# Side-chain variants of a minibinder against a ribosomal subunit interface protein

The target was a ribosomal subunit interface protein from Bacteroidota.

Target sequence: MNVQIHSVRFDADKKLIDFVHQKLDKLTHVGDGIVNVEVYLRLDKDQERKNKISEIKLDLRRGPLFARKQSKTFEEATDLAINALKRQITKYNQKKRGA

Starting minibinder: PLSPEGRREVKATAEFLIAEFPNKKLYVEFAERLIEADEDGDDEDISDALGGAISFYEHANGGRHPPRVRRALRALKRLDSLV

Computed backbone of the complex, before any changes:
Amino acid sequence: MNVQIHSVRFDADKKLIDFVHQKLDKLTHVGDGIVNVEVYLRLDKDQERKNKISEIKLDLRRGPLFARKQSKTFEEATDLAINALKRQITKYNQKKRGA
Amino acid sequence: PLSPEGRREVKATAEFLIAEFPNKKLYVEFAERLIEADEDGDDEDISDALGGAISFYEHANGGRHPPRVRRALRALKRLDSLV
């Protein structure tokens, strides 16, 4: 699994980067065939309090999945986005089984 | 949670994107995920599908979009802020 983490127009500290890596490792437990993960950490210029965005592109052999969540912290936004991806992977696998 | 009007707008926006880009497989796929989420009725599923669609369409075509796609993307972002 190849992982790239981008902080868009700000400098993310090591503790944040390590947190994102640790959370992404949990995806390996629920998703087979994950080829590439790209994380984009962004600030929403139109919001003052809830302005941290975590955007995650997950490349699966069967096609890409995307999640984007916004919160007061990058850690919470990332956790929410990963949970959204887990739900999407589960639905993806259920469609395969139902077919 | 989205109002009934908001949910109708999610569906209408998704149908617009499918009608405008019927031969772009991923454009259609992400719009269909919005429709499926509306049919399931779960606010969490709608939020997930909105986030996914916004991210996909924003990055598609190198971020260069015709006005009608930009309008659809603005609508999806507004709807996402309401969920």

All structures and binding effects described here were computed, not measured.

## The middle of helix 3

Step 1 made the swap G52A in binder helix 3, where the glycine only grazed target F66. The model expected binding to rise, and the variant became the template, the design on which further swaps were made. Alanine packed against F66, its methyl group probably filling a small gap beside the ring while also stabilizing the helix.

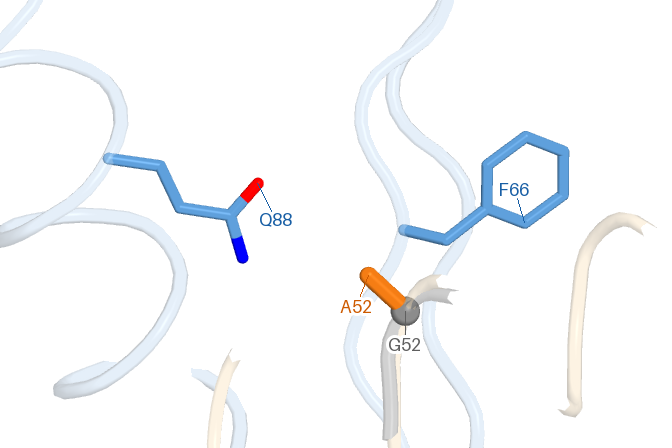
G52A beside target F66 and Q88, with the old side chain in gray, the new one in orange and target residues in blue. In every panel, a dashed line is a polar contact in that particular model; the text goes by what most predictions agree on, which may be fewer bonds.

Step 2, S55M, replaced a serine that hydrogen-bonded to target E55 and lay against both E55 and F66. Predicted engagement with the target faded. Methionine reached further, to target I56 and K57, but binder H59 lost its hydrogen bond to E55. The longer side chain may have crowded that pairing.

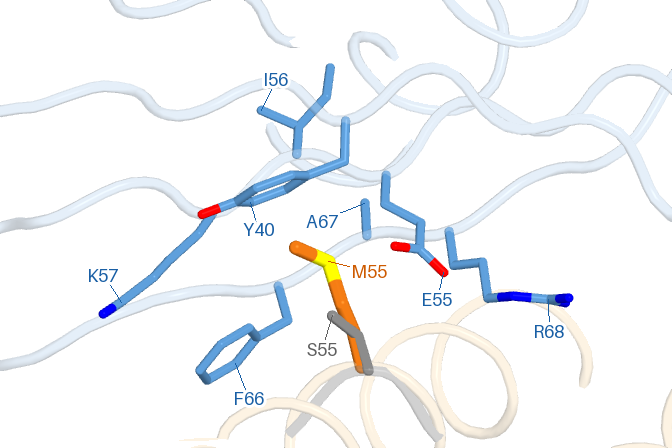
S55M with target E55, I56, K57 and F66.

Step 3, G51K, replaced a glycine in marginal contact with target R68. The variant was predicted to lose affinity. Lysine only brushed target R68 and K69, and although contacts appeared elsewhere, binder S47, D48 and I54 parted from target K69, A84 and R68, respectively. A long, positive side chain was probably hard to accommodate beside two basic residues.

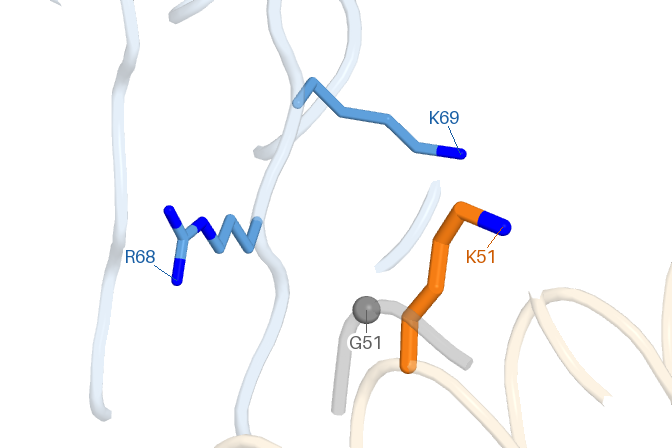
G51K with target R68 and K69.

Step 4, S55N, returned to the serine that touched target E55 and F66. Modelled binding weakened. Asparagine still lay against both but exchanged the E55 hydrogen bond for bonds to the backbone of target I56 and A67. These apparently did not repay the cost of fitting in a larger polar group.

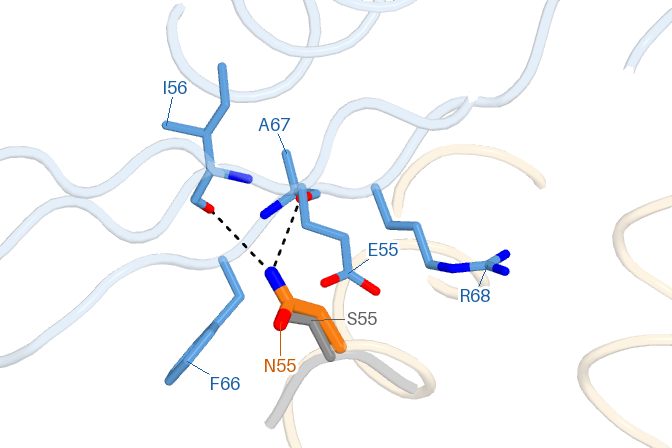
S55N with target E55, I56, F66 and A67.

Step 5, I54D, replaced an isoleucine that rested on target R68. The model expected binding to fall sharply. Aspartate kept that contact and added a salt bridge to R68, but it sat near the like charge of target E55, with which binder S55 lost contact. Repulsion and the loss of nonpolar surface likely outweighed the new ion pair.

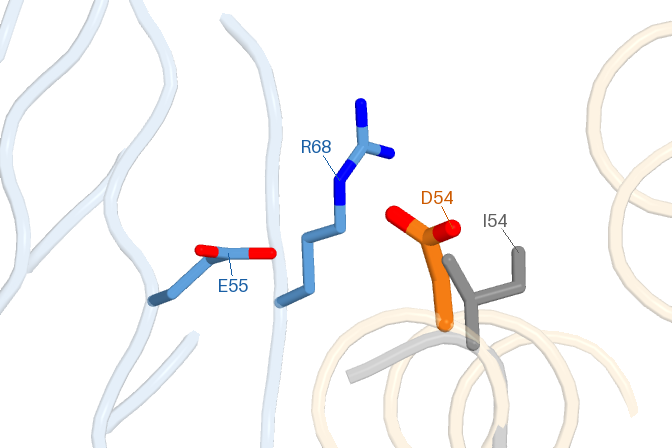
I54D with target E55 and R68.

Step 6, S55A, removed the hydroxyl from the serine beside target E55 and F66. Predicted engagement intensified, and S55A joined G52A in the template. Alanine nestled against both residues without a hydrogen bond. Taken with methionine and asparagine, this suggested a tight site that suited a small, helix-favoring residue with no polar side chain to strip of water.

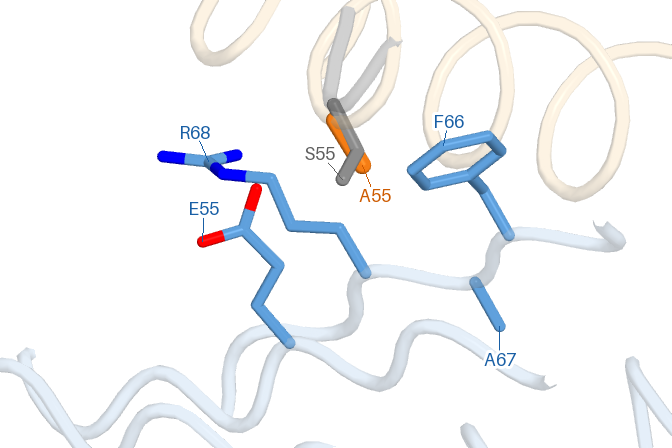
S55A with target E55, F66, A67 and R68.

## Helix 2 and the flanks of helix 3

Step 7, F30W, enlarged a helix 2 ring that leaned on target F66. The variant was predicted to lose affinity. Tryptophan touched target L65 as well as F66, but the binder shifted. Despite some new contacts, binder H59 lost its hydrogen bond to target E55, and binder D80 its salt bridge to target R68. The larger ring may have pushed the binder out of register.

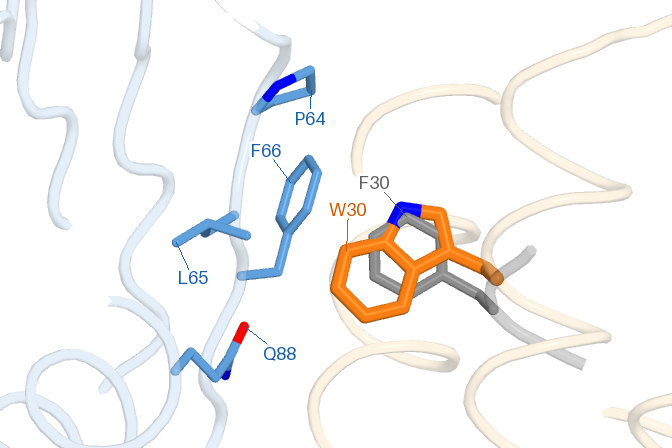
F30W with target P64, L65 and F66.

Step 8, H59E, replaced a helix 3 histidine that touched target Y40 and hydrogen-bonded to target E55. With this swap, computed binding weakened. Glutamate instead formed a salt bridge with target K57 and met F66. Those contacts presumably did not compensate for replacing a partner of E55 with another acid.

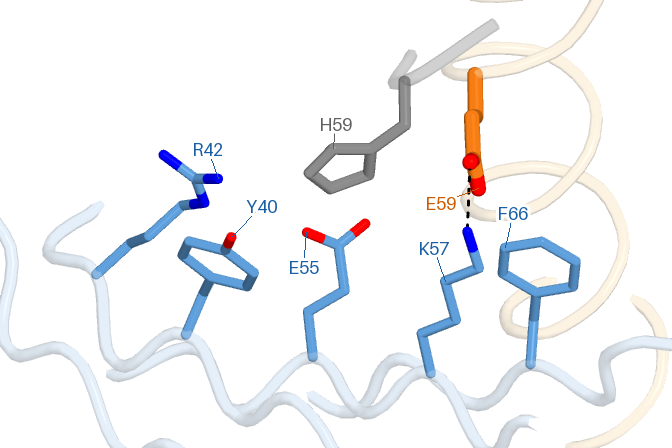
H59E with target Y40, E55, K57 and F66.

Step 9, D48F, removed a helix 3 aspartate that formed salt bridges with target K69 and R87 and sat against A84. The model expected binding to fall steeply. The variant could not be placed reliably on the target, so its contacts were unknown. The loss of both bridges, together with the bulk of the ring, was a plausible cause.

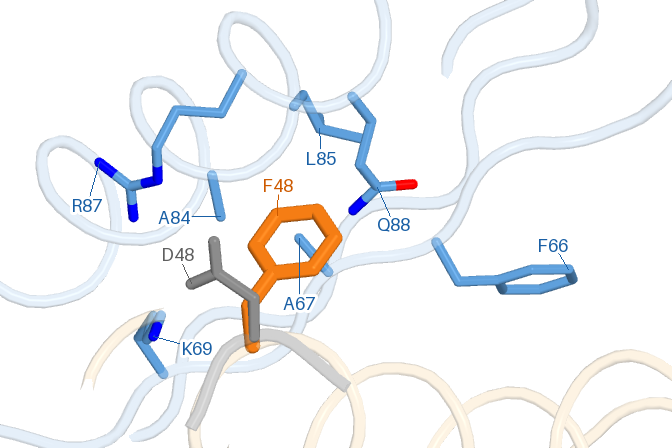
D48F overlaid on the template's pose, with target K69, A84 and R87.

Step 10, D38A, changed a helix 2 residue that had no persistent contact with the target. Modelled engagement intensified, and the swap was carried into the template. Alanine made no lasting contact either, so the contacts did not explain the gain. An indirect effect, such as a more stable helix, was possible.

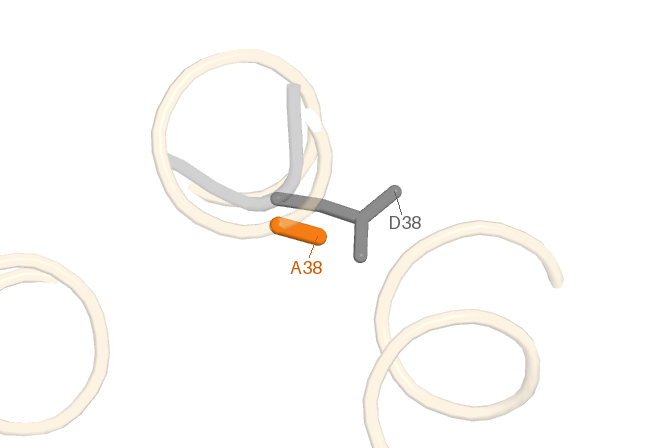
D38A, with no target residue near enough to be shown.

Step 11, S47V, replaced a helix 3 serine hydrogen-bonded to target K69. A large loss of affinity was predicted. Valine only skimmed K69 and had no hydroxyl to offer it. Unlike the serine at binder position 55, this one seemed to supply an important polar contact, although valine's branched shape may also have fitted poorly.

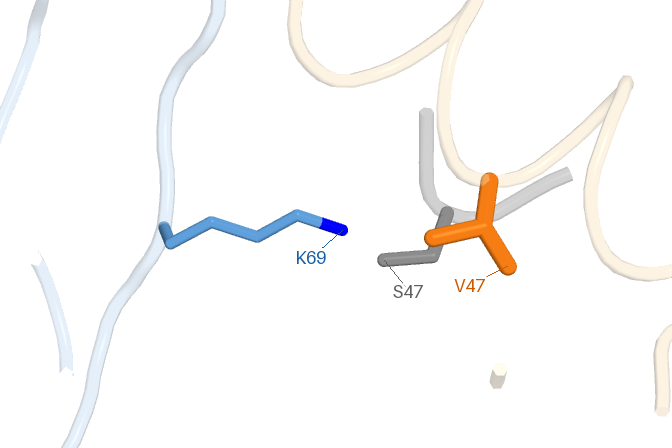
S47V with target K69.

Step 12, R33H, altered a helix 2 arginine that scarcely reached target Q88. Predicted binding stayed about the same, and the template kept arginine. Histidine had no stable target contact, which suggested that the original one contributed little.

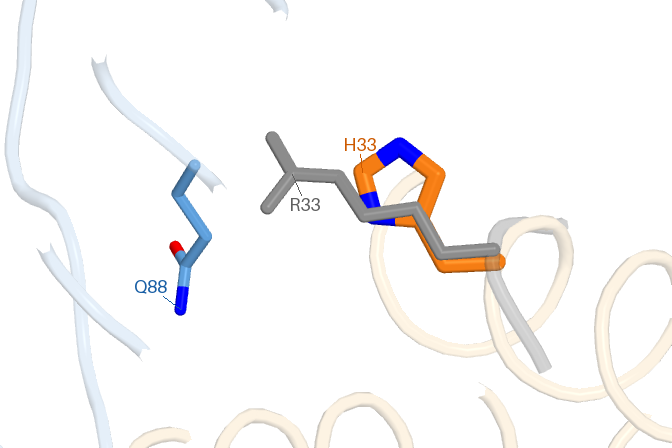
R33H with target Q88.

Step 13, H59R, revisited the histidine, which in the current template hydrogen-bonded to target R42 and E55. The model expected binding to hold, and the swap was not retained. Arginine lay against target Y40 and formed a salt bridge with E55. Compared with the glutamate variant, this implied that the position needed a partner for E55, a role that either histidine or arginine could fill.

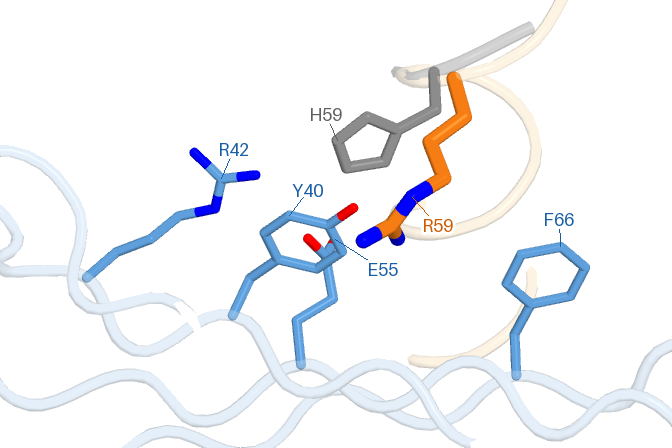
H59R with target Y40, R42 and E55.

## Helix 3 opposite target F66 to K69

Step 14, G51D, replaced the glycine that now lightly touched target A67 and R68. Predicted engagement faded markedly. Aspartate packed against R68 and formed a salt bridge with target K69, and helix 2 gained contacts with target P64, but binder S47 lost its hydrogen bond to K69. Since side chains of either charge at position 51 broke this bond, lack of room was the likelier problem.

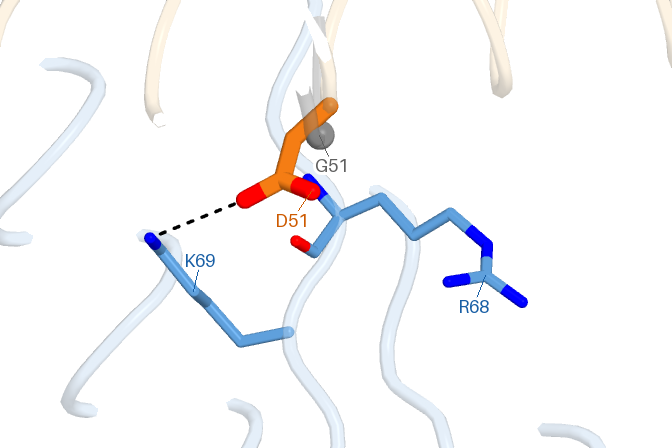
G51D with target R68 and K69.

Step 15, D48E, lengthened the acid that bridged target K69 and R87 and touched A84. The variant was predicted to lose much of its affinity. Glutamate still paired with R87 but engaged target K91 and Q88 in place of K69 and A84. Charge alone thus appeared insufficient, and the shorter reach of aspartate probably mattered too.

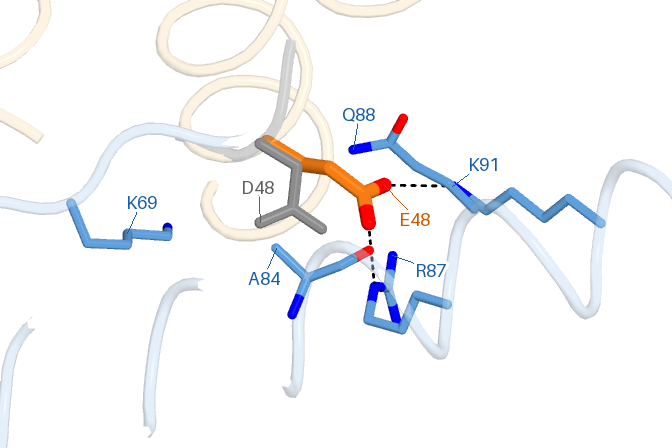
D48E with target K69, A84, R87, Q88 and K91.

Step 16, A52L, enlarged the alanine seated against target F66. Computed binding weakened, and alanine was kept. Leucine also contacted F66 but found no further partner. The space seemed to suit a methyl group better than either no side chain or a large one.

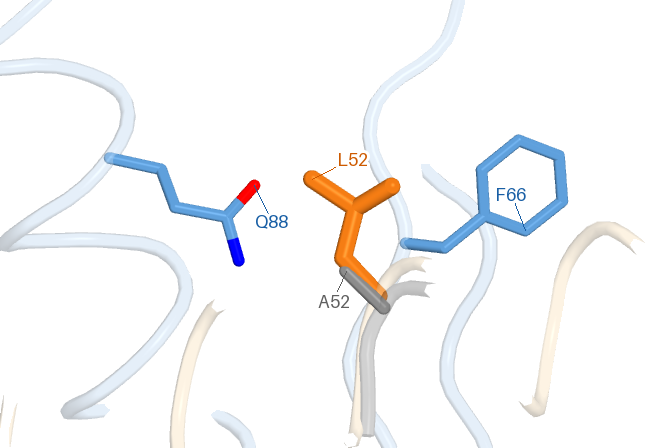
A52L with target F66 and Q88.

## The periphery of helix 2

Step 17, K25E, reversed the charge of a binder lysine that had no consistent target contact. The model expected binding to hold, and the template was left unchanged. Glutamate likewise found no regular partner, which probably explained the indifference to charge.

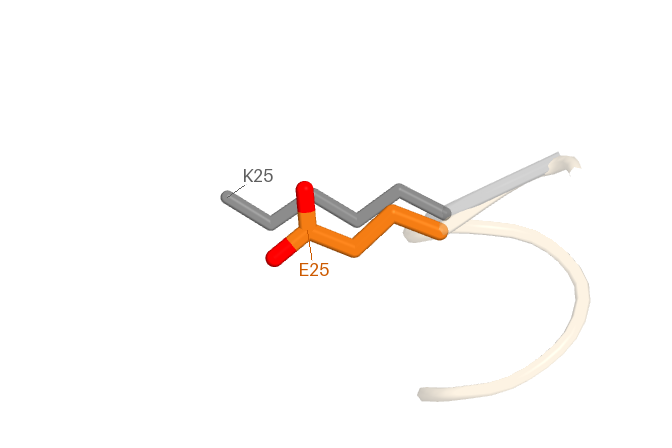
K25E, with no target residue near enough to be shown.

## The interface as a whole

The best design carried D38A, G52A and S55A. It was predicted to bind far better than the starting minibinder, and its interface was modelled with confidence.

Final minibinder: PLSPEGRREVKATAEFLIAEFPNKKLYVEFAERLIEAAEDGDDEDISDALGAAIAFYEHANGGRHPPRVRRALRALKRLDSLV

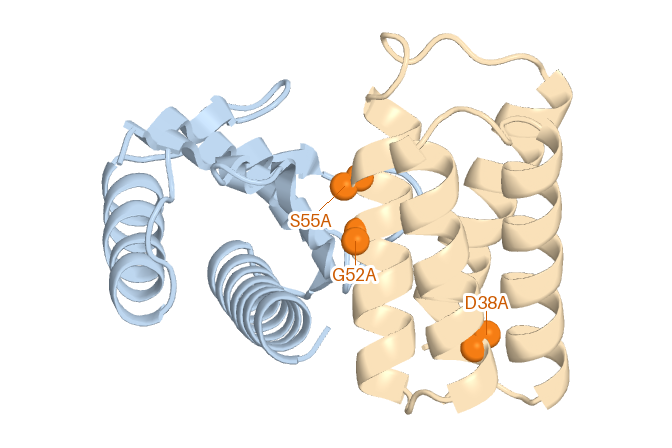
The final complex, with the target in pale blue, the binder in pale orange and the side chains that differ from the start as orange spheres.

The predictions favored an interface carried mainly by binder helix 3, with small residues at its center: glycine at 51 and alanine at 52 and 55. The two alanines joined binder F30 and F56 in a nonpolar cluster around target F66. Target R68 was met by the hydrophobic binder I54 and by a salt bridge from D80 in helix 4.

On the flanks, the predictions favored precisely placed polar groups. Binder S47 and the short acid D48 held target K69, and D48 also paired with target R87. Binder E44 and D45, which were not varied, formed salt bridges with target R87 and K91, respectively. Histidine or arginine at binder position 59 complemented target E55. Away from the contacts, alanine was preferred to aspartate at position 38, while positions 25 and 33 tolerated the swaps tried.

The changes to avoid in the binder, according to the model, were added bulk at 30, 51, 52 or 55, acids at 54 or 59 near target E55, and swaps at 47 or 48 that gave up the bonds to target K69. New salt bridges or hydrogen bonds did not rescue variants that disturbed this close fit.